Minibinder mutations against a single-stranded DNA-binding protein

The target is single-stranded DNA-binding protein from Betaproteobacteria.

Target sequence: MIVIEVEDKPVTEKPWQRDGRSGISRSQTAYAATYDTETGKLKRYPVETRIRLGQDQAPYAPGVYILSPTSIYVGEFDALAVSPKLIGFEDFMAMVAPVIQQQKKAG

Starting binder: SSEEERELEKEIEELLKKLQKLKKEYKAYRRELAKAAAEAAGGGGKKAAAYIEENREIRRQILRRMGETLRRLAAALAQLAAARRRRRQQQ

A model of the two together, with the target as the first chain:
């Protein structure tokens, strides 16, 4: 599971133009607690990244999130693909809490 | 064994409490950062800048601790699921 902090900064809008087409790319600056690929241990420092926003997607409020499992899907040609989606800590903890509470009913 | 399950459940509860504590530490960090930013804008100069730099390290430590706590939580949940499966198969 990966922790992601979304900064309290405005959404970055960057116009682009290619082959006569144009548009606006929307993103937010974030910092991700990622793992060292050689050691498998959490890196000492979070790594800056950009979280792409869909055309109609509301920006994430500043704060701390977890990378959602729904960020990973099976795309075309059965290839595993990533589209980062963030969930809040409160939503995550609410998903875990019932697992423990169901056990107490059995006791 | 059901003792193994109870130990894992206790560990999971402790890890969830640690996540709550880290969230509170994060909120406190955000409040201190906002104060330092206000002081820098108000002419608080060098003291505010030093605090902002020191807070980058506090932020990194909080995020790292959250990541480690989540890693342990994932492992404990997987171990609990495996222990429950073993107990069902024995009955």
């Amino acid at each position: 599971m990966i922790v992601i902090e979304v900064e309290d900064k405005p959404v970055t809008e960057k116009p682009w133009q290619r082959d006569g087409r144009s548009g606006i790319s929307r993103s937010q600056t974030a910092y991700a607690a990622t793992y060292d690929t050689e050691t498998g241990k959490l890196k000492r420092y979070p790594v800056e990244t950009r979280i792409r926003l869909g055309q109609d997607q509301a920006p994430y409020a500043p704060g701390v999130y977890i990378l959602s499992p729904t960020s990973i899907y099976v795309g075309e040609f059965d290839a595993l693909a990533v589209s980062p989606k963030l969930i809040g800590f409160e939503d995550f903890m609410a998903m875990v809490a019932p697992v423990i509470q169901q056990q107490k009913k059995a006791g | 064994s059901s003792e193994e399950e109870r130990e894992l459940e206790k560990e999971i509860e402790e890890l969830l409490k640690k996540l709550q504590k880290l969230k509170k530490e994060y909120k406190a960090y955000r409040r201190e950062l906002a104060k330092a930013a206000a002081e820098a804008a108000g002419g608080g100069g060098k003291k505010a800048a030093a605090y902002i730099e020191e807070n980058r390290e506090i932020r990194r430590q909080i995020l790292r601790r959250m990541g480690e706590t989540l890693r342990r939580l994932a492992a404990a949940l997987a171990q609990l699921a495996a222990a429950r499966r073993r107990r069902r198969q024995q009955q």

All structures and binding effects described here are predicted by computer, not measured in a lab.

1. The starting binder is the first template, meaning the best design so far. The mutation is R to Q at position 59, in its second helix, where arginine packs against target E5 and Y31 and forms a salt bridge with E5. The modelled interaction gets weaker, and the template stays. No reliable bound structure emerges, but neutral glutamine cannot form a salt bridge, which is a likely cause.

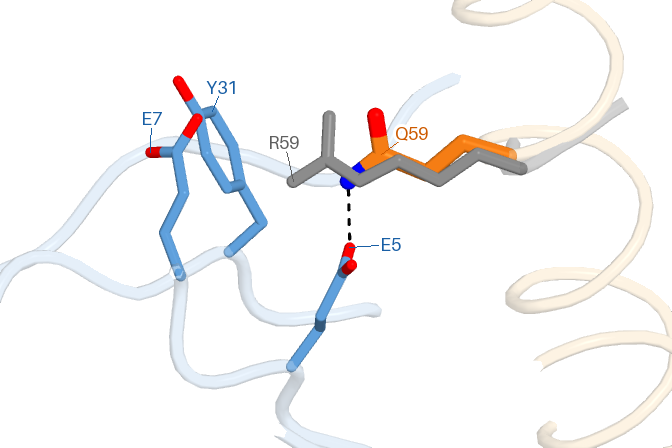
R to Q at position 59 near target E5, E7 and Y31, with the old side chain gray, the new one orange and target residues blue. Dashes in these pictures mark polar contacts in a single prediction; some don't hold up in repeat predictions, and the text doesn't count them.

2. Two mutations go into the second helix: R to K at position 60 and L to P at position 80. R60 rests on target Y45 and P46, while L80 has no consistent target contact. The pair is predicted to be harmful and is dropped, with the binder's placement left uncertain. Proline disrupts helices, so it is a natural suspect, though lysine may also replace arginine poorly.

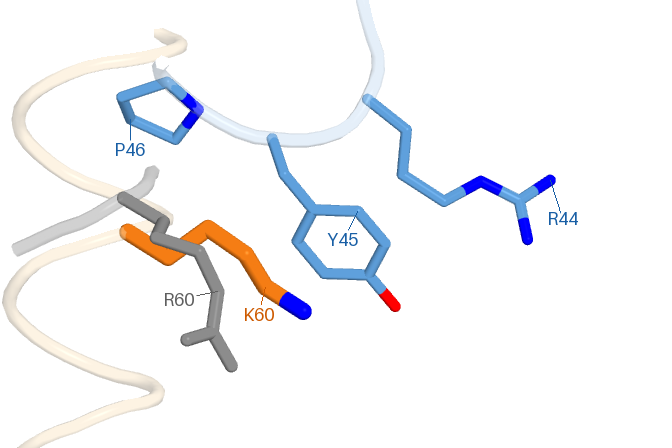
R to K at position 60, beside target R44, Y45 and P46.

3. This variant combines L to E at position 70 with R to T at position 71. L70 sits against target M1, I66 and F92, and R71 only grazes target Y35 and G40. Predicted binding weakens, so neither is kept. There is no trustworthy complex to inspect, but burying a carboxylate among hydrophobic side chains is probably costly.

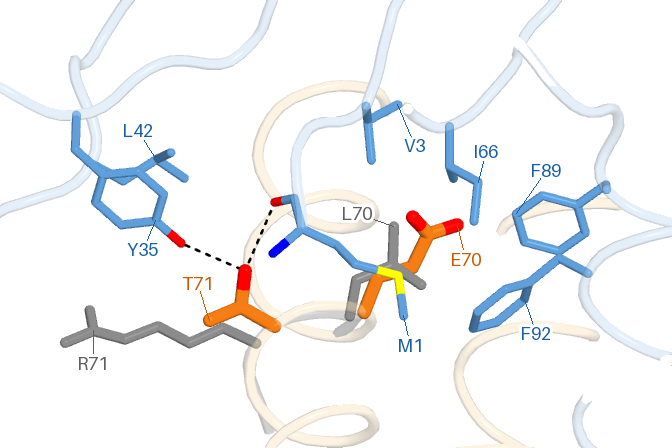
L to E at position 70 and R to T at position 71, with target M1, Y35, I66 and F92 among the neighbors.

4. In the first helix, the mutation is E to L at position 9, where glutamate lies against target Q103. It is predicted to be harmless but no improvement, and the template keeps E9. Leucine retains the Q103 contact and adds target I100. This end of the interface seems to accept either a charged or a hydrophobic side chain.

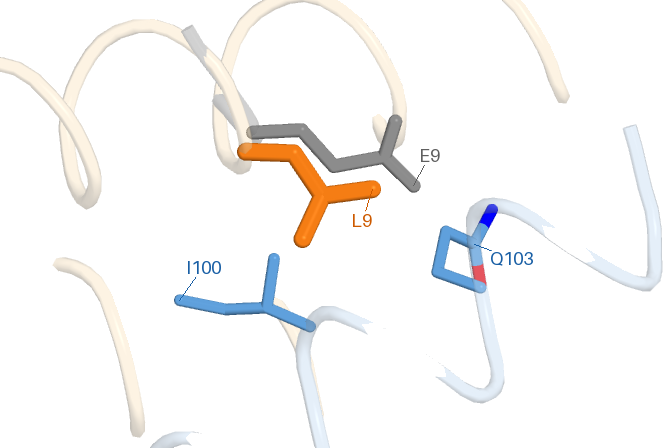
E to L at position 9, next to target I100 and Q103.

5. Next come Q to K at position 20 and R to H at position 30, both in the first helix. Q20 packs against target M93, and R30 just brushes target D8. The modelled interaction gets weaker, and both are discarded. The binder has no dependable placement, so contacts cannot say whether the charge added near M93 or the one removed near D8 matters.

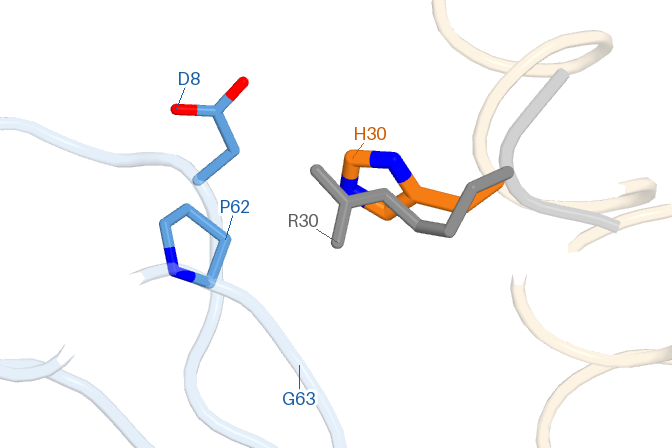
R to H at position 30, near target D8, P62 and G63.

6. The mutations are E to Q at position 9, which touches target Q103, and L to Q at position 70, which touches target M1, I66 and F92. Together they are predicted to be harmful, leaving the template unchanged and giving no convincing complex. Since position 9 tolerates leucine, position 70 is the likelier problem. Even an uncharged polar group may suit that hydrophobic patch poorly.

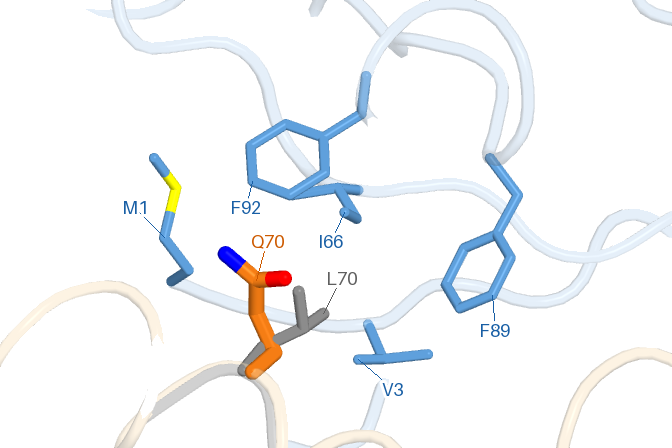
L to Q at position 70, facing target M1, V3, I66, F89 and F92.

7. Here the mutation is R to Y at position 59, again replacing the arginine that contacts target Y31 and pairs with target E5. The modelled interaction weakens, so R59 remains. No bound arrangement is well supported. Tyrosine and glutamine both lose ground despite being able to hydrogen bond, suggesting that the site wants a positive charge.

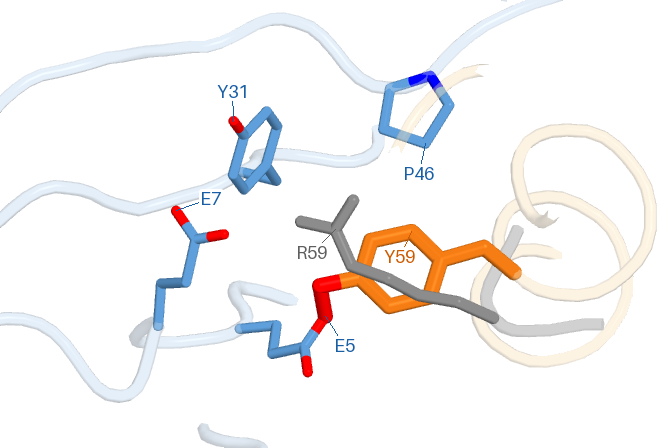
R to Y at position 59, among target E5, E7, Y31 and P46.

8. This variant has G to A at position 67 and L to V at position 70. G67 hardly reaches target V3, Y35 and L42, while L70 contacts target M1, I66 and F92. The modelled interaction gets stronger, and this becomes the template. A67 packs against V3 and L42, and V70 against M1, V3, I66 and F89. Binder R71 gains target Y35, although R59 loses target Y31 and M66 loses V3. Alanine plausibly fills a gap and steadies the helix while valine keeps its site hydrophobic, but their contributions cannot be separated.

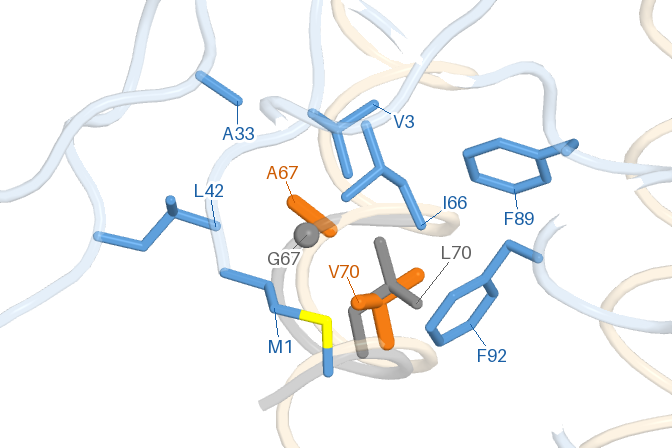
G to A at position 67 and L to V at position 70, with target residues including V3, L42, I66 and F89.

9. The mutation is L to G at position 19, where the first helix presents leucine to target F89 and M93. It is predicted to be helpful and is carried forward. Glycine scarcely touches either residue, and binder Q20 loses M93. However, binder L16 gains target A97, A74 gains target M1, and R59 recovers target Y31. Glycine normally destabilizes helices, so the benefit may come from removing bulk and letting the binder settle more comfortably.

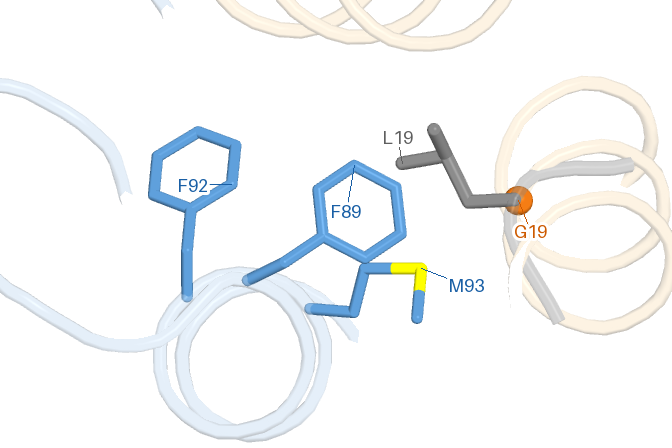
L to G at position 19, opposite target F89, F92 and M93.

10. Now K to L at position 23 accompanies R to H at position 64. K23 lies against target F89 and E90. R64 packs against target L42 and hydrogen bonds to the backbone of target K43. Predicted binding strengthens, and both join the template. L23 keeps the same neighbors, while H64 keeps L42 without the hydrogen bond. Leucine may be a better partner for the F89 ring, though the contacts do not settle which mutation helps.

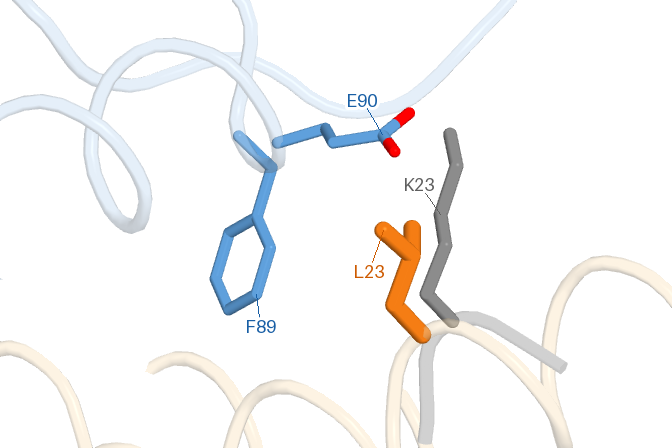
K to L at position 23, beside target F89 and E90.

11. The mutations are A to L at position 37, which has no regular target contact, and A to E at position 74, which touches target M1. The modelled interaction gets stronger, making this the new template. L37 stays away from the target, while E74 packs against M1 and hydrogen bonds to its backbone. That bond is the most visible explanation, although leucine could contribute through the binder's own fold.

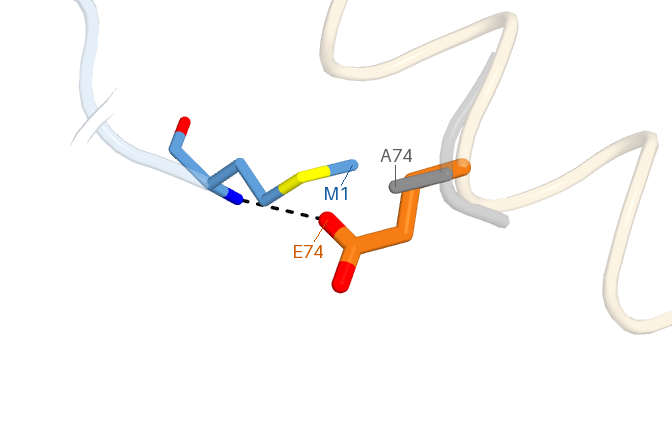
A to E at position 74, next to target M1.

12. This variant pairs L to V at position 23 with L to F at position 73. L23 contacts target F89 and E90, and L73 lightly touches target F92 and V96. The combination is predicted to be harmful and is set aside. V23 retains its neighbors, and F73 packs against target F92, M93 and V96. Meanwhile, binder V70 loses F92, E68 loses target L42, and R60 trades a hydrogen bond to the target R44 backbone for contact with P46. The ring may crowd the interface, or valine may be a poorer helix residue.

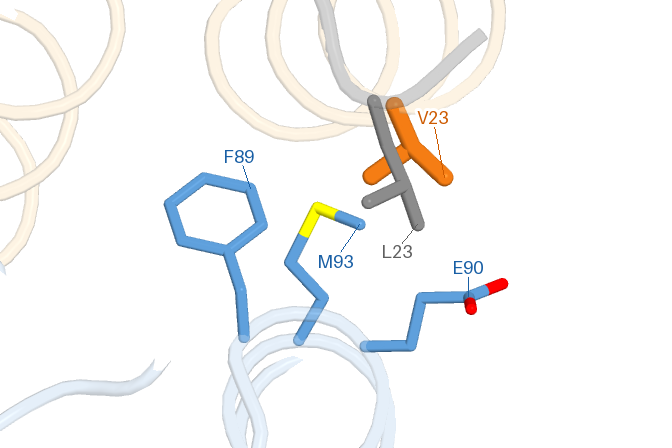
L to V at position 23, near target F89, E90 and M93.

13. The mutation is G to R at position 19, where glycine makes only faint contact with target F89 and M93. The modelled interaction gets much weaker, so G19 stays. No credible complex results. A long, charged side chain probably has neither room nor a partner against this hydrophobic surface, consistent with glycine outperforming leucine here.

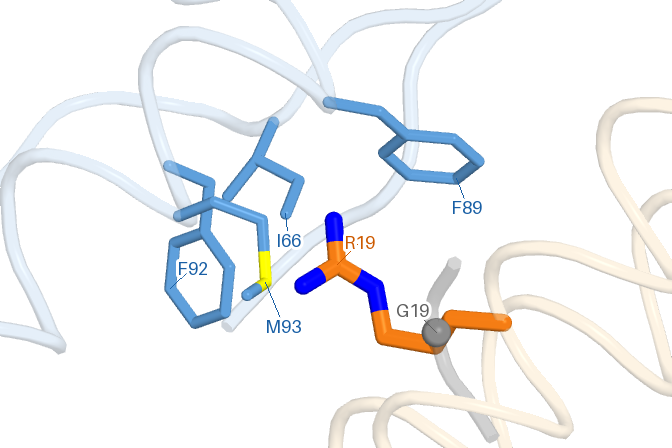
G to R at position 19, facing target I66, F89, F92 and M93.

14. Two second-helix mutations follow: H to A at position 64 and E to I at position 74. H64 rests on target L42, and E74 packs against target M1 and hydrogen bonds to its backbone. Predicted binding is weaker, and the template stands. A64 barely reaches L42, while I74 keeps the M1 packing but loses the bond. Either loss could explain the result, and new salt bridges from binder R30 to target E5 and binder E57 to target R44 evidently do not compensate.

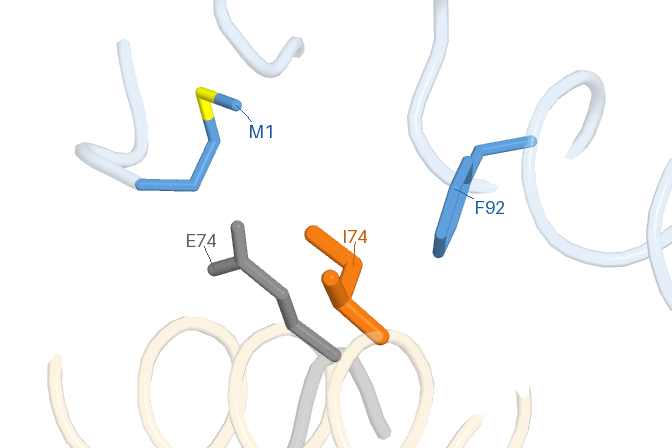
E to I at position 74, near target M1 and F92.

15. Here the binder gets E to R at position 7, which makes no lasting target contact, and R to A at position 71, which packs against target Y35. The modelled interaction is essentially unchanged, and neither is adopted. R7 remains off the interface, A71 only skims Y35, and binder E68 loses target L42. Those contacts appear dispensable, unless the mutations offset each other.

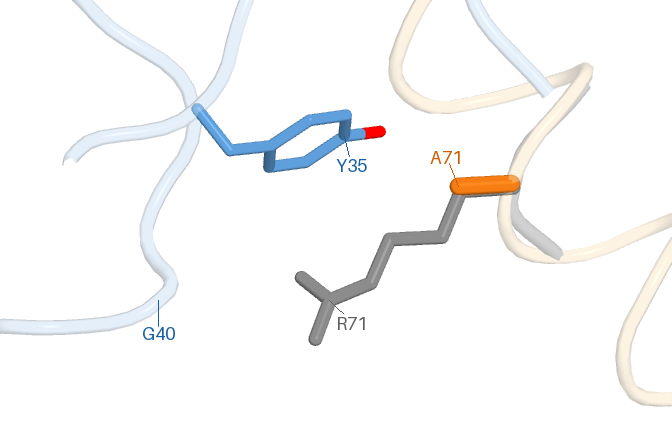
R to A at position 71, beside target Y35 and G40.

16. The mutations are K to R at position 27, which grazes target E90, and M to I at position 66, which contacts target V64 and F89. They are predicted to be harmless without helping, so the template stays. R27 forms a salt bridge with E90, and I66 adds target V3, but binder R60 shifts from target R44 toward P46 and loses its backbone hydrogen bond. Gains and losses may simply balance.

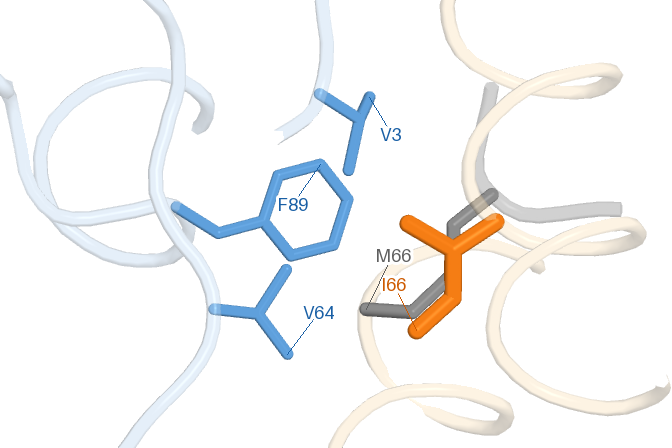
M to I at position 66, against target V3, V64 and F89.

17. This variant combines R to H at position 30 with M to I at position 66. R30 now has a salt bridge with target D8, while M66 contacts target V64 and F89. Predicted binding holds about level, and the template is retained. H30 only brushes target D8 and P62, binder I66 again adds target V3, and R59 loses packing against target E5 and Y31. The D8 bridge seems optional here, hinting that lysine at position 20 is the problem in variant 5, though that template differs.

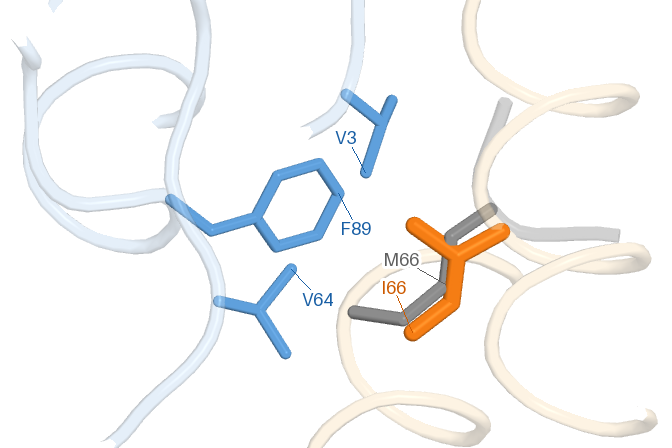
M to I at position 66, with target V3, V64 and F89 alongside.

18. The mutations are L to V at position 16 and L to D at position 77. L16 packs against target M93, V96 and A97, and L77 against target V96 and V99. The modelled interaction gets weaker, and both are rejected. V16 barely meets M93 and V96, and D77 barely meets V96 and V99. Both shorter side chains probably leave the target helix poorly covered, with aspartate also bringing charge to a hydrophobic surface.

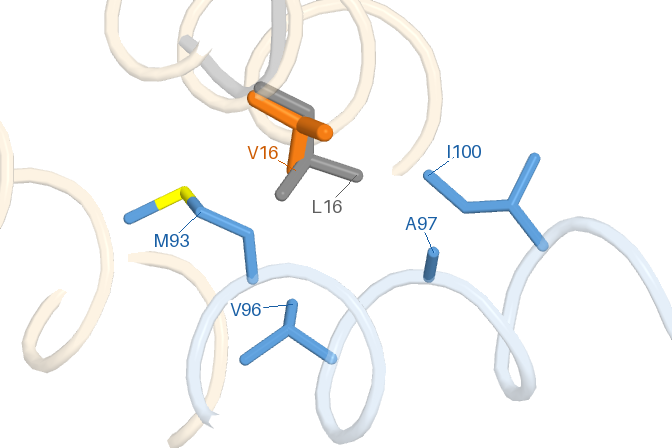
L to V at position 16, opposite target M93, V96, A97 and I100.

The best design overall is variant 11, predicted to bind far better than the start. It carries G19, L23, L37, H64, A67, V70 and E74.

Final binder: SSEEERELEKEIEELLKKGQKLLKEYKAYRRELAKALAEAAGGGGKKAAAYIEENREIRRQILHRMAETVRRLEAALAQLAAARRRRRQQQ

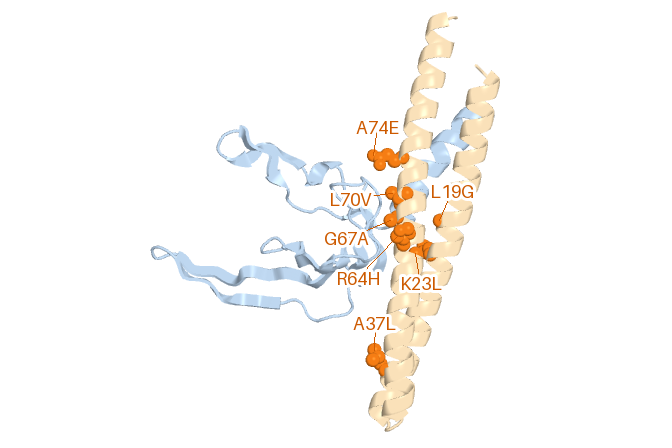
The final complex, with the target pale blue, the binder pale orange and side chains that differ from the start shown as orange spheres.

The predictions favor a closely fitted hydrophobic center. Binder I12, L16, L23 and L77 cover the target helix from F89 to I100, while M66, A67 and V70 meet the surface around target V3, L42, V64 and I66. Size matters as well as chemistry: glycine is preferred at position 19, the compact A67 and V70 do well together, and isoleucine appears acceptable at position 66.

Around that center, the predictions favor arginine at position 59 for the target's acidic E5 and E7, and glutamate at position 74 for the M1 backbone. Binder Y26 also hydrogen bonds to target E5, though it is never varied, and H64 covers target L42. Position 9 is permissive, and positions 27, 30 and 71 seem so in combination with other mutations.

The clearest things to avoid in these models are bulk at position 19 and neutral replacements for R59. Evidence from paired mutations also argues against polar side chains at positions 70 and 77, shortening L16, phenylalanine at position 73 and proline within the second helix.